The target is an ASCH domain-containing protein from a viral metagenome.

Target sequence: MLIISFAWTTAALLAVDDGLDVKTCTRRSWNDDYARMFKAGTQVQGWDRSPRFKGQQVAVISLVQDAYLERTSWMPDKDYKAEGLLWMEKQGIMIRGQHPREFWEQWKAKDEIVYVVRFQVLKRLAPVGVYLPGERVI

Starting minibinder sequence: QEEELEELKKELREARQELRRLQAELQELRRQGGGKEQIIELYQEIHELKEEIEILQAQIRFIERQRRERRQQ

A model of the two together, with the target as the first chain:
Amino acid sequence: MLIISFAWTTAALLAVDDGLDVKTCTRRSWNDDYARMFKAGTQVQGWDRSPRFKGQQVAVISLVQDAYLERTSWMPDKDYKAEGLLWMEKQGIMIRGQHPREFWEQWKAKDEIVYVVRFQVLKRLAPVGVYLPGERVI
Amino acid sequence: QEEELEELKKELREARQELRRLQAELQELRRQGGGKEQIIELYQEIHELKEEIEILQAQIRFIERQRRERRQQ
């Protein structure tokens, strides 16, 4: 089964806001051969860190469409929310040591081509509270 | 924090070395016409390791920034 780690966005992956998933997409610098395996309807394991770094599976997600290429300079404004960054901002959660808005703007300016993965969360296997700022440092 | 910083730097060096090894293994496996499942597993390892390297780099930058800020106080 395919795996995606959400090391910086695990809290957003697990969060539910007003009955809805908070994080519904992610972007990855995958090569084409690997990305082709991420098809609509595929179930993927969501992890808090890679198994190599003693992570744990925290979710099962289902892809709502095939992974597709997009330039980061063209990221829709609505994806600030869909990536979970708006929710993280409201919670005071930093991404890679940066404020989510700063991270987002640098990501757009980098203007790289990435694969967009859009998904719904099928199962949450850990509570979001474990991954909030008071529970995790750095 | 000094001990933590040095441990993170060691982990980063080891992760980068491992990444090079896995990439070489993938290249060889593809050259040999290796099985689809083996190639998939190796891609997953490589991409997850790249993510962990980014995490280590971010943690190191964060600690170094905090130490720099304390010295300026």
């Amino acid at each position: 089964m395919l795996i995606i780690s959400f090391a910086w966005t695990t809290a957003a992956l697990l969060a539910v806001d007003d009955g809805l998933d908070v994080k519904t997409c992610t972007r990855r610098s995958w090569n084409d051969d690997y990305a082709r395996m991420f098809k609509a309807g595929t179930q993927v394991q969501g992890w808090d860190r890679s198994p190599r770094f003693k992570g744990q599976q925290v979710a099962v997600i289902s892809l709502v469409q095939d992974a597709y290429l997009e330039r980061t300079s063209w990221m829709p404004d609505k994806d600030y929310k869909a990536e979970g960054l708006l929710w993280m901002e409201k919670q005071g959660i930093m991404i890679r040591g940066q404020h989510p808005r700063e991270f987002w703007e640098q990501w757009k300016a980098k203007d790289e081509i990435v694969y967009v993965v859009r998904f719904q969360v099928l199962k949450r296997l850990a509570p979001v509270g474990v991954y909030l700022p008071g529970e995790r440092v750095i | 924090q000094e001990e933590e910083l040095e441990e993170l730097k060691k982990e980063l060096r080891e992760a980068r070395q491992e990444l090079r090894r896995l990439q070489a293994e993938l290249q060889e496996l593809r050259r040999q016409g290796g099985g689809k499942e083996q190639i998939i597993e190796l891609y997953q390892e490589i991409h997850e390791l790249k993510e962990e390297i980014e995490i280590l780099q971010a943690q190191i930058r964060f600690i170094e920034r905090q130490r720099r800020e304390r010295r300026q106080q």

All structures and binding outcomes here are computed predictions, not experimental measurements.

## Candidate 1

The binder changes from R to Y at position 30, Q to H at 59 and R to W at 65. It ranks far below the starting sequence, which remains the working design. Originally, binder R30 forms a salt bridge with target D33, binder R65 hydrogen-bonds to the target G97 backbone, and binder Q59 only grazes the target. The model cannot place the candidate reliably, so its new contacts are unknown.

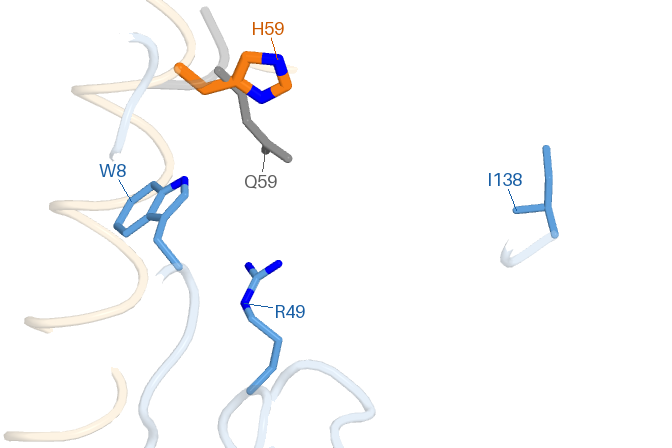
Q to H at binder position 59, with the old side chain gray, the new one orange, and target W8, R49 and I138 blue. Each close-up shows one of several predicted models, with close polar atoms joined by dashes; the text counts only contacts that most of the models share.

## Candidate 2

The substitutions are E to K at position 4, E to R at 18, Y to K at 43 and F to H at 62. By the model, binding is much less likely. Binder E18 had paired with target R52, and binder Y43 had rested against target D33 and Y34. An arginine facing target R52 could be repelled, but no dependable pose is available to support this.

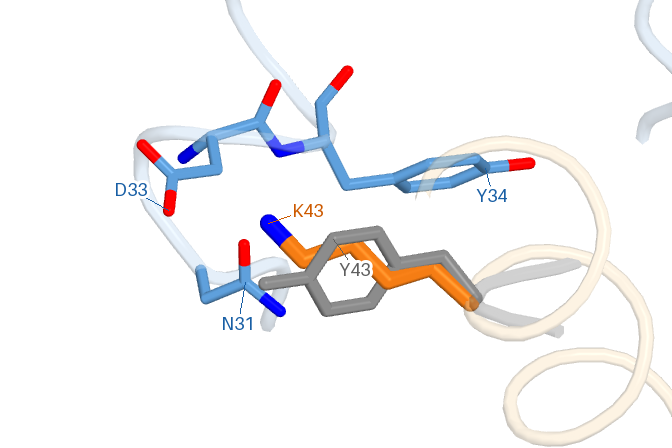
Y to K at binder position 43, overlaid on the earlier design's pose, near target N31, D33 and Y34.

## Candidate 3

A to Y at position 58 leaves the ranking essentially unchanged and is not kept. The tyrosine retains the alanine's contacts with target W8 and R96 and also reaches G97. Elsewhere, binder Q44 gains a hydrogen bond to target Y34 and binder E51 a salt bridge to target R28, while binder E52 loses its bond to the target S50 backbone. These changes may offset one another.

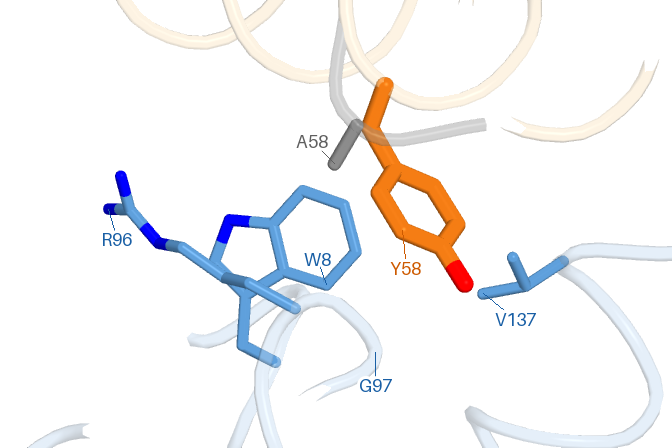
A to Y at binder position 58, with target W8, R96, G97 and V137.

## Candidate 4

This candidate combines G to A at position 34, E to L at 48 and I to D at 55. It ranks far higher and becomes the working design. Binder L48 gives up the glutamate's hydrogen bond to target S5 but lies against target I3 as well as S50, plausibly sparing the cost of burying a charge. Binder D55 exchanges the isoleucine's packing against target A7 and W8 for a salt bridge with R96, and binder E51 now pairs with target R28. Binder position 34, in the loop, makes no lasting contact before or after. No single substitution can be credited.

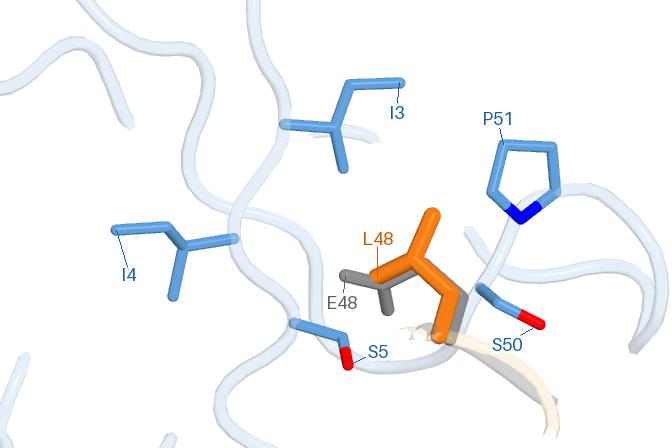
E to L at binder position 48, with target I3, S5, S50 and P51.

## Candidate 5

With E to Q at position 52, the binder ranks lower. The glutamate, on the second helix, forms a salt bridge with target R49, hydrogen-bonds to the S50 backbone and touches S50 and F53. Glutamine keeps only the F53 contact, and binder L48 and L56 lose their packing against target S50 and F53, respectively. Because the two side chains are similar in size, the negative charge probably matters.

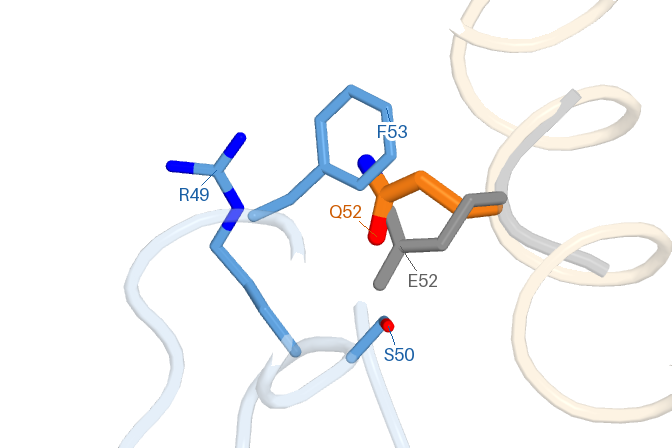
E to Q at binder position 52, with target R49, S50 and F53.

## Candidate 6

E to K at position 52 makes binding far less likely, by the model. Of the glutamate's contacts, lysine retains only that with target F53. Binder E11 also loses its salt bridge to target R49, and binder L56 its contact with target F53. A positive charge near target R49 would explain why reversing the charge costs more than removing it.

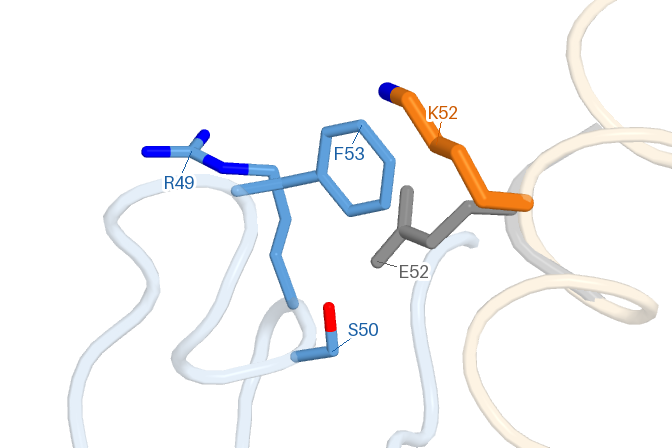
E to K at binder position 52, with target R49, S50 and F53.

## Candidate 7

R to W at position 65, now tried alone, ranks lower. In the working design, binder R65 no longer contacts the target consistently, and neither does the tryptophan. The contacts do not explain the decline.

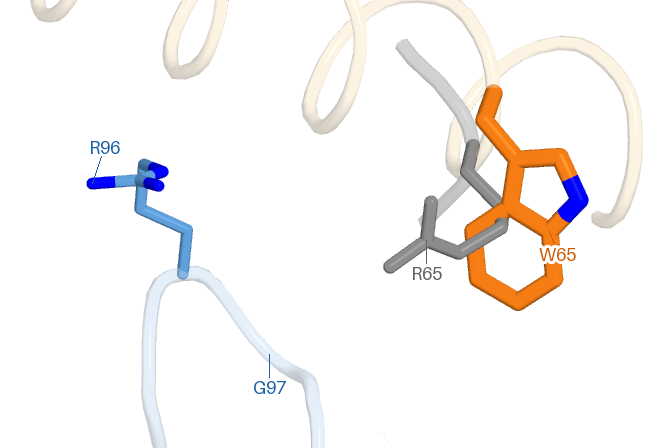
R to W at binder position 65, with target R96 and G97.

## Candidate 8

Together, E to Q at position 11, L to N at 48 and A to Q at 58 rank far lower. The original residues respectively pair with target R49, lie against target I3 and S50, and touch target R96. Polar asparagine may suit the surface around target I3 poorly, although the candidate's placement is uncertain and the substitutions cannot be separated.

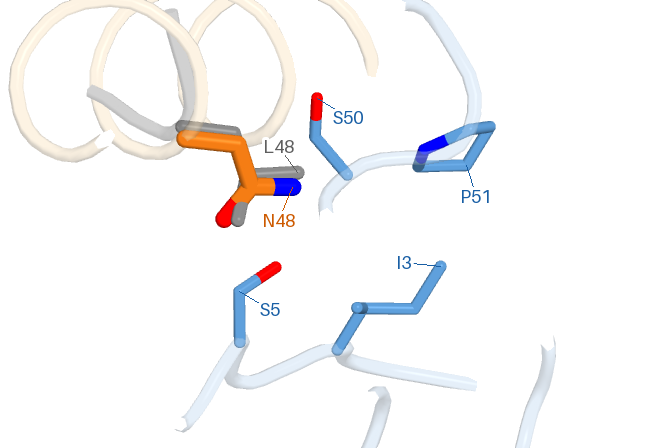
L to N at binder position 48, with target I3, S5, S50 and P51.

## Candidate 9

The binder takes E to R at position 11, L to F at 48 and E to F at 52. The model finds it much less likely to bind. Binder F48 keeps the leucine's contacts and adds target P51, while binder F52 meets target F53 and I138. However, the salt bridges from binder E11 and E52 to target R49 disappear, as does the bond to the target S50 backbone. Added aromatic packing apparently does not compensate.

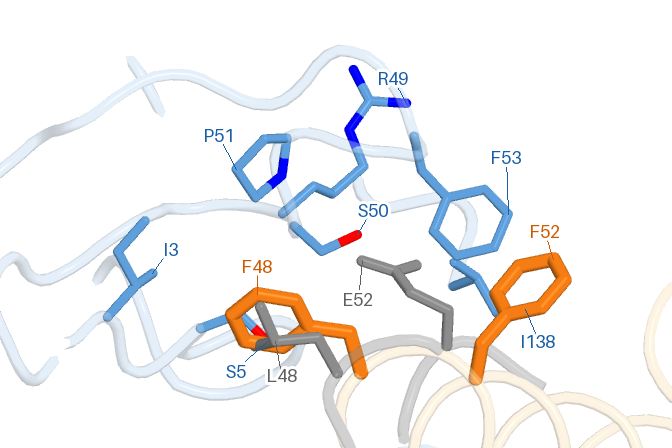
L to F at binder position 48 and E to F at 52, with target I3, R49, S50, P51, F53 and I138.

## Candidate 10

L to M at position 22, H to K at 47, E to Q at 51 and E to R at 52 are introduced together. The candidate ranks far lower and has no trustworthy pose. Binder H47 had lain against target W30 and Y34, and binder E51 and E52 had paired with target R28 and R49. Removing acids and adding positive charge plausibly conflicts with these arginines.

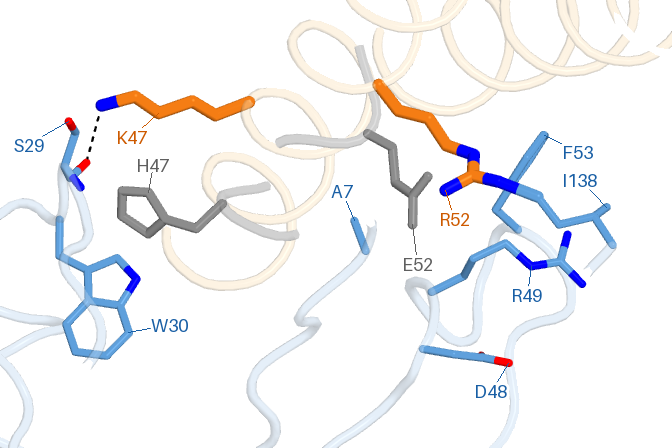
E to R at binder position 52 and H to K at 47, with target W30, R49 and F53.

## Candidate 11

This candidate carries E to I at position 18, L to V at 49, E to N at 52 and L to P at 56. Its ranking falls steeply. Binder I18, V49 and N52 all touch target F53, but the glutamates' salt bridges to target R52 and R49 are gone. Proline loses the leucine's contact with target F53 and may distort the second helix. New contacts, including a salt bridge from binder E54 to target R96, appear insufficient.

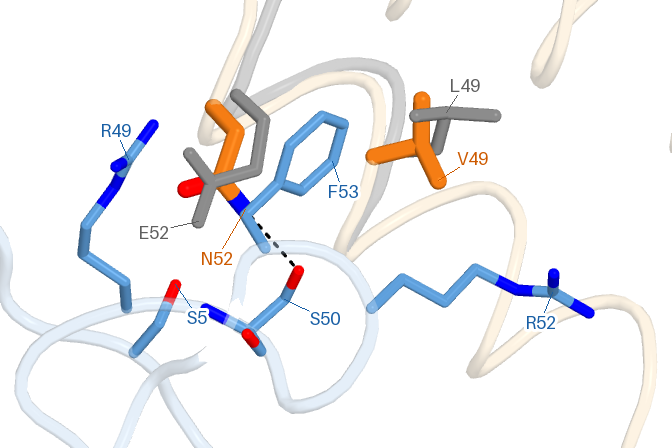
E to N at binder position 52 and L to V at 49, with target R49, S50, R52 and F53.

## Candidate 12

With L to I at position 22, Q to N at 44 and D to N at 55, binding is far less likely, by the model. Binder N44 still bonds to target Y34 but, perhaps because it is shorter, misses target L2 and the I3 backbone. Binder N55 replaces the salt bridge to target R96 with hydrogen bonds to W8 and R96. Although binder I22 settles against target R52, binder E52 loses its hold on target S50.

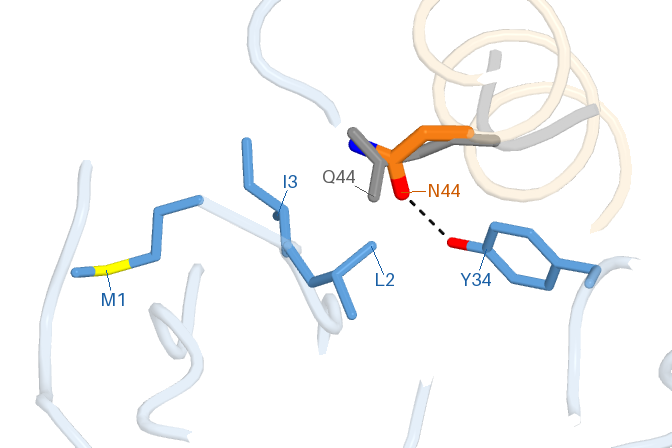
Q to N at binder position 44, with target M1, L2, I3 and Y34.

## Candidate 13

The substitutions are E to L at position 18, Y to H at 43, E to L at 51 and D to N at 55. The result ranks far below the working design. The replaced acids had paired with target R52, R28 and R96, and the tyrosine had touched target N31 and Y34. Lost charge complementarity is a plausible cause, but the modelled complex is too uncertain to interpret.

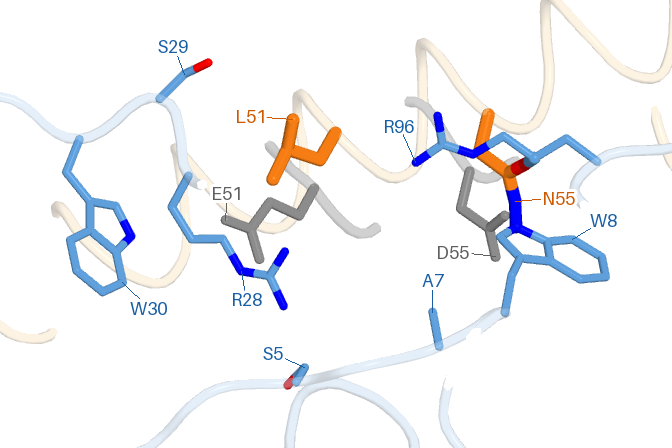
D to N at binder position 55 and E to L at 51, with target S5, W8, R28 and R96.

## Candidate 14

H to F at position 47 ranks higher and joins the working design. Histidine lies against target W30 and Y34 and hydrogen-bonds to N31; phenylalanine loses that bond but packs against the same residues. A less polar ring probably suits this aromatic patch better. Elsewhere, binder E51 gains a hydrogen bond to target S5 and packing against R28, while binder E11 loses its salt bridge to target R49.

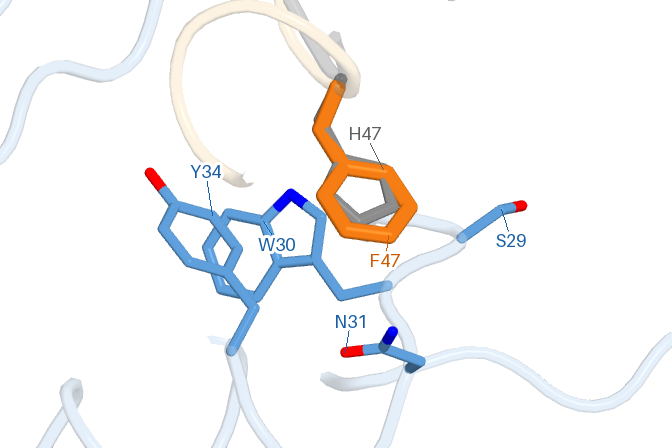
H to F at binder position 47, with target S29, W30, N31 and Y34.

## Candidate 15

E to T at position 18, K to H at 36, I to M at 40 and E to D at 51 are introduced together. The candidate is more likely to bind, by the model, and becomes the working design. Binder T18 still touches target R52, without the salt bridge, and binder H36, like the lysine, only brushes target M37. Binder M40 keeps target M37 and exchanges Y34 for D33. Binder D51 preserves the salt bridge to target R28 but loses the bond to S5. These contacts do not clearly explain the gain.

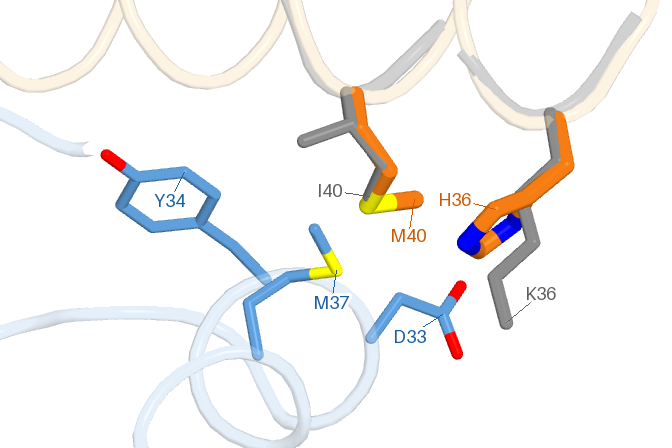
I to M at binder position 40 and K to H at 36, with target D33, Y34 and M37.

## Candidate 16

The binder takes R to Y at position 30, Y to S at 43, Q to Y at 44 and L to Q at 48. It ranks far lower, and its placement is unresolved. In the working design, binder Q44 hydrogen-bonds to target Y34 and the M1 and I3 backbone, a network that bulky tyrosine is unlikely to reproduce. The other substitutions remove the charged partner of target D33 and the side chains lying against target N31, Y34, I3 and S50.

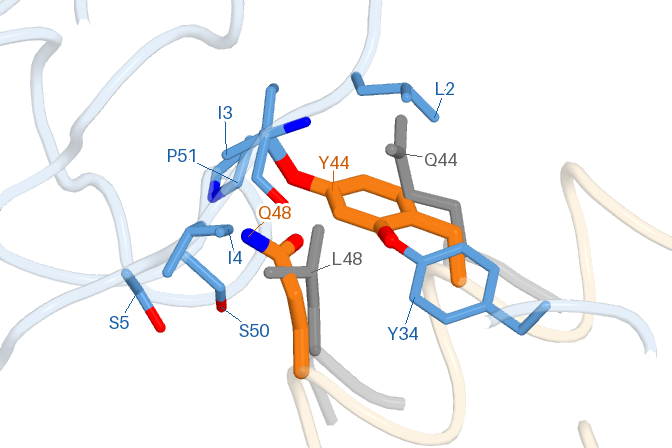
Q to Y at binder position 44 and L to Q at 48, with target L2, I3, Y34 and S50.

## Final design

Candidate 15 is the best overall and ranks far above the start. It also carries the substitutions of candidates 4 and 14.

Final sequence: QEEELEELKKELREARQTLRRLQAELQELRRQGAGHEQIMELYQEIFLLKDEIEDLQAQIRFIERQRRERRQQ

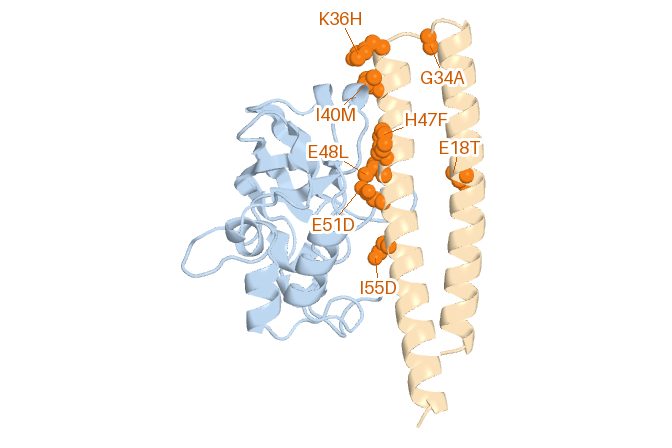
The final complex, with the target pale blue, the binder pale orange and side chains that differ from the start as orange spheres.

## What the predictions favor

The predictions favor a second helix that presents acids to the target's arginines: binder E45 to target R52, D51 to R28, E52 to R49 and D55 to R96. Evidence is strongest for binder E52, where neutralizing or reversing the charge alone lowers the ranking. At position 51, either acid forms the salt bridge. On the first helix, binder R30 supplies the opposite charge to target D33.

Among these acids, the model favors hydrophobic packing: binder F47 against target W30 and Y34 and, with support only from combined substitutions, binder L48 against target I3 and S50. The best design also places binder L49 and L56 on target F53, M40 on target M37, Y43 on target Y34, and A58 and F62 on target R96, while binder Q44 bonds to the target's N-terminal backbone.

The clearest change to avoid is loss of the acid at binder position 52; tryptophan at 65 is also disfavored, for unclear reasons. Amides at 48, neutral residues at 51 or 55, replacements for Q44 and proline at 56 occur only in combinations that rank far lower, so the predictions argue against them with less certainty.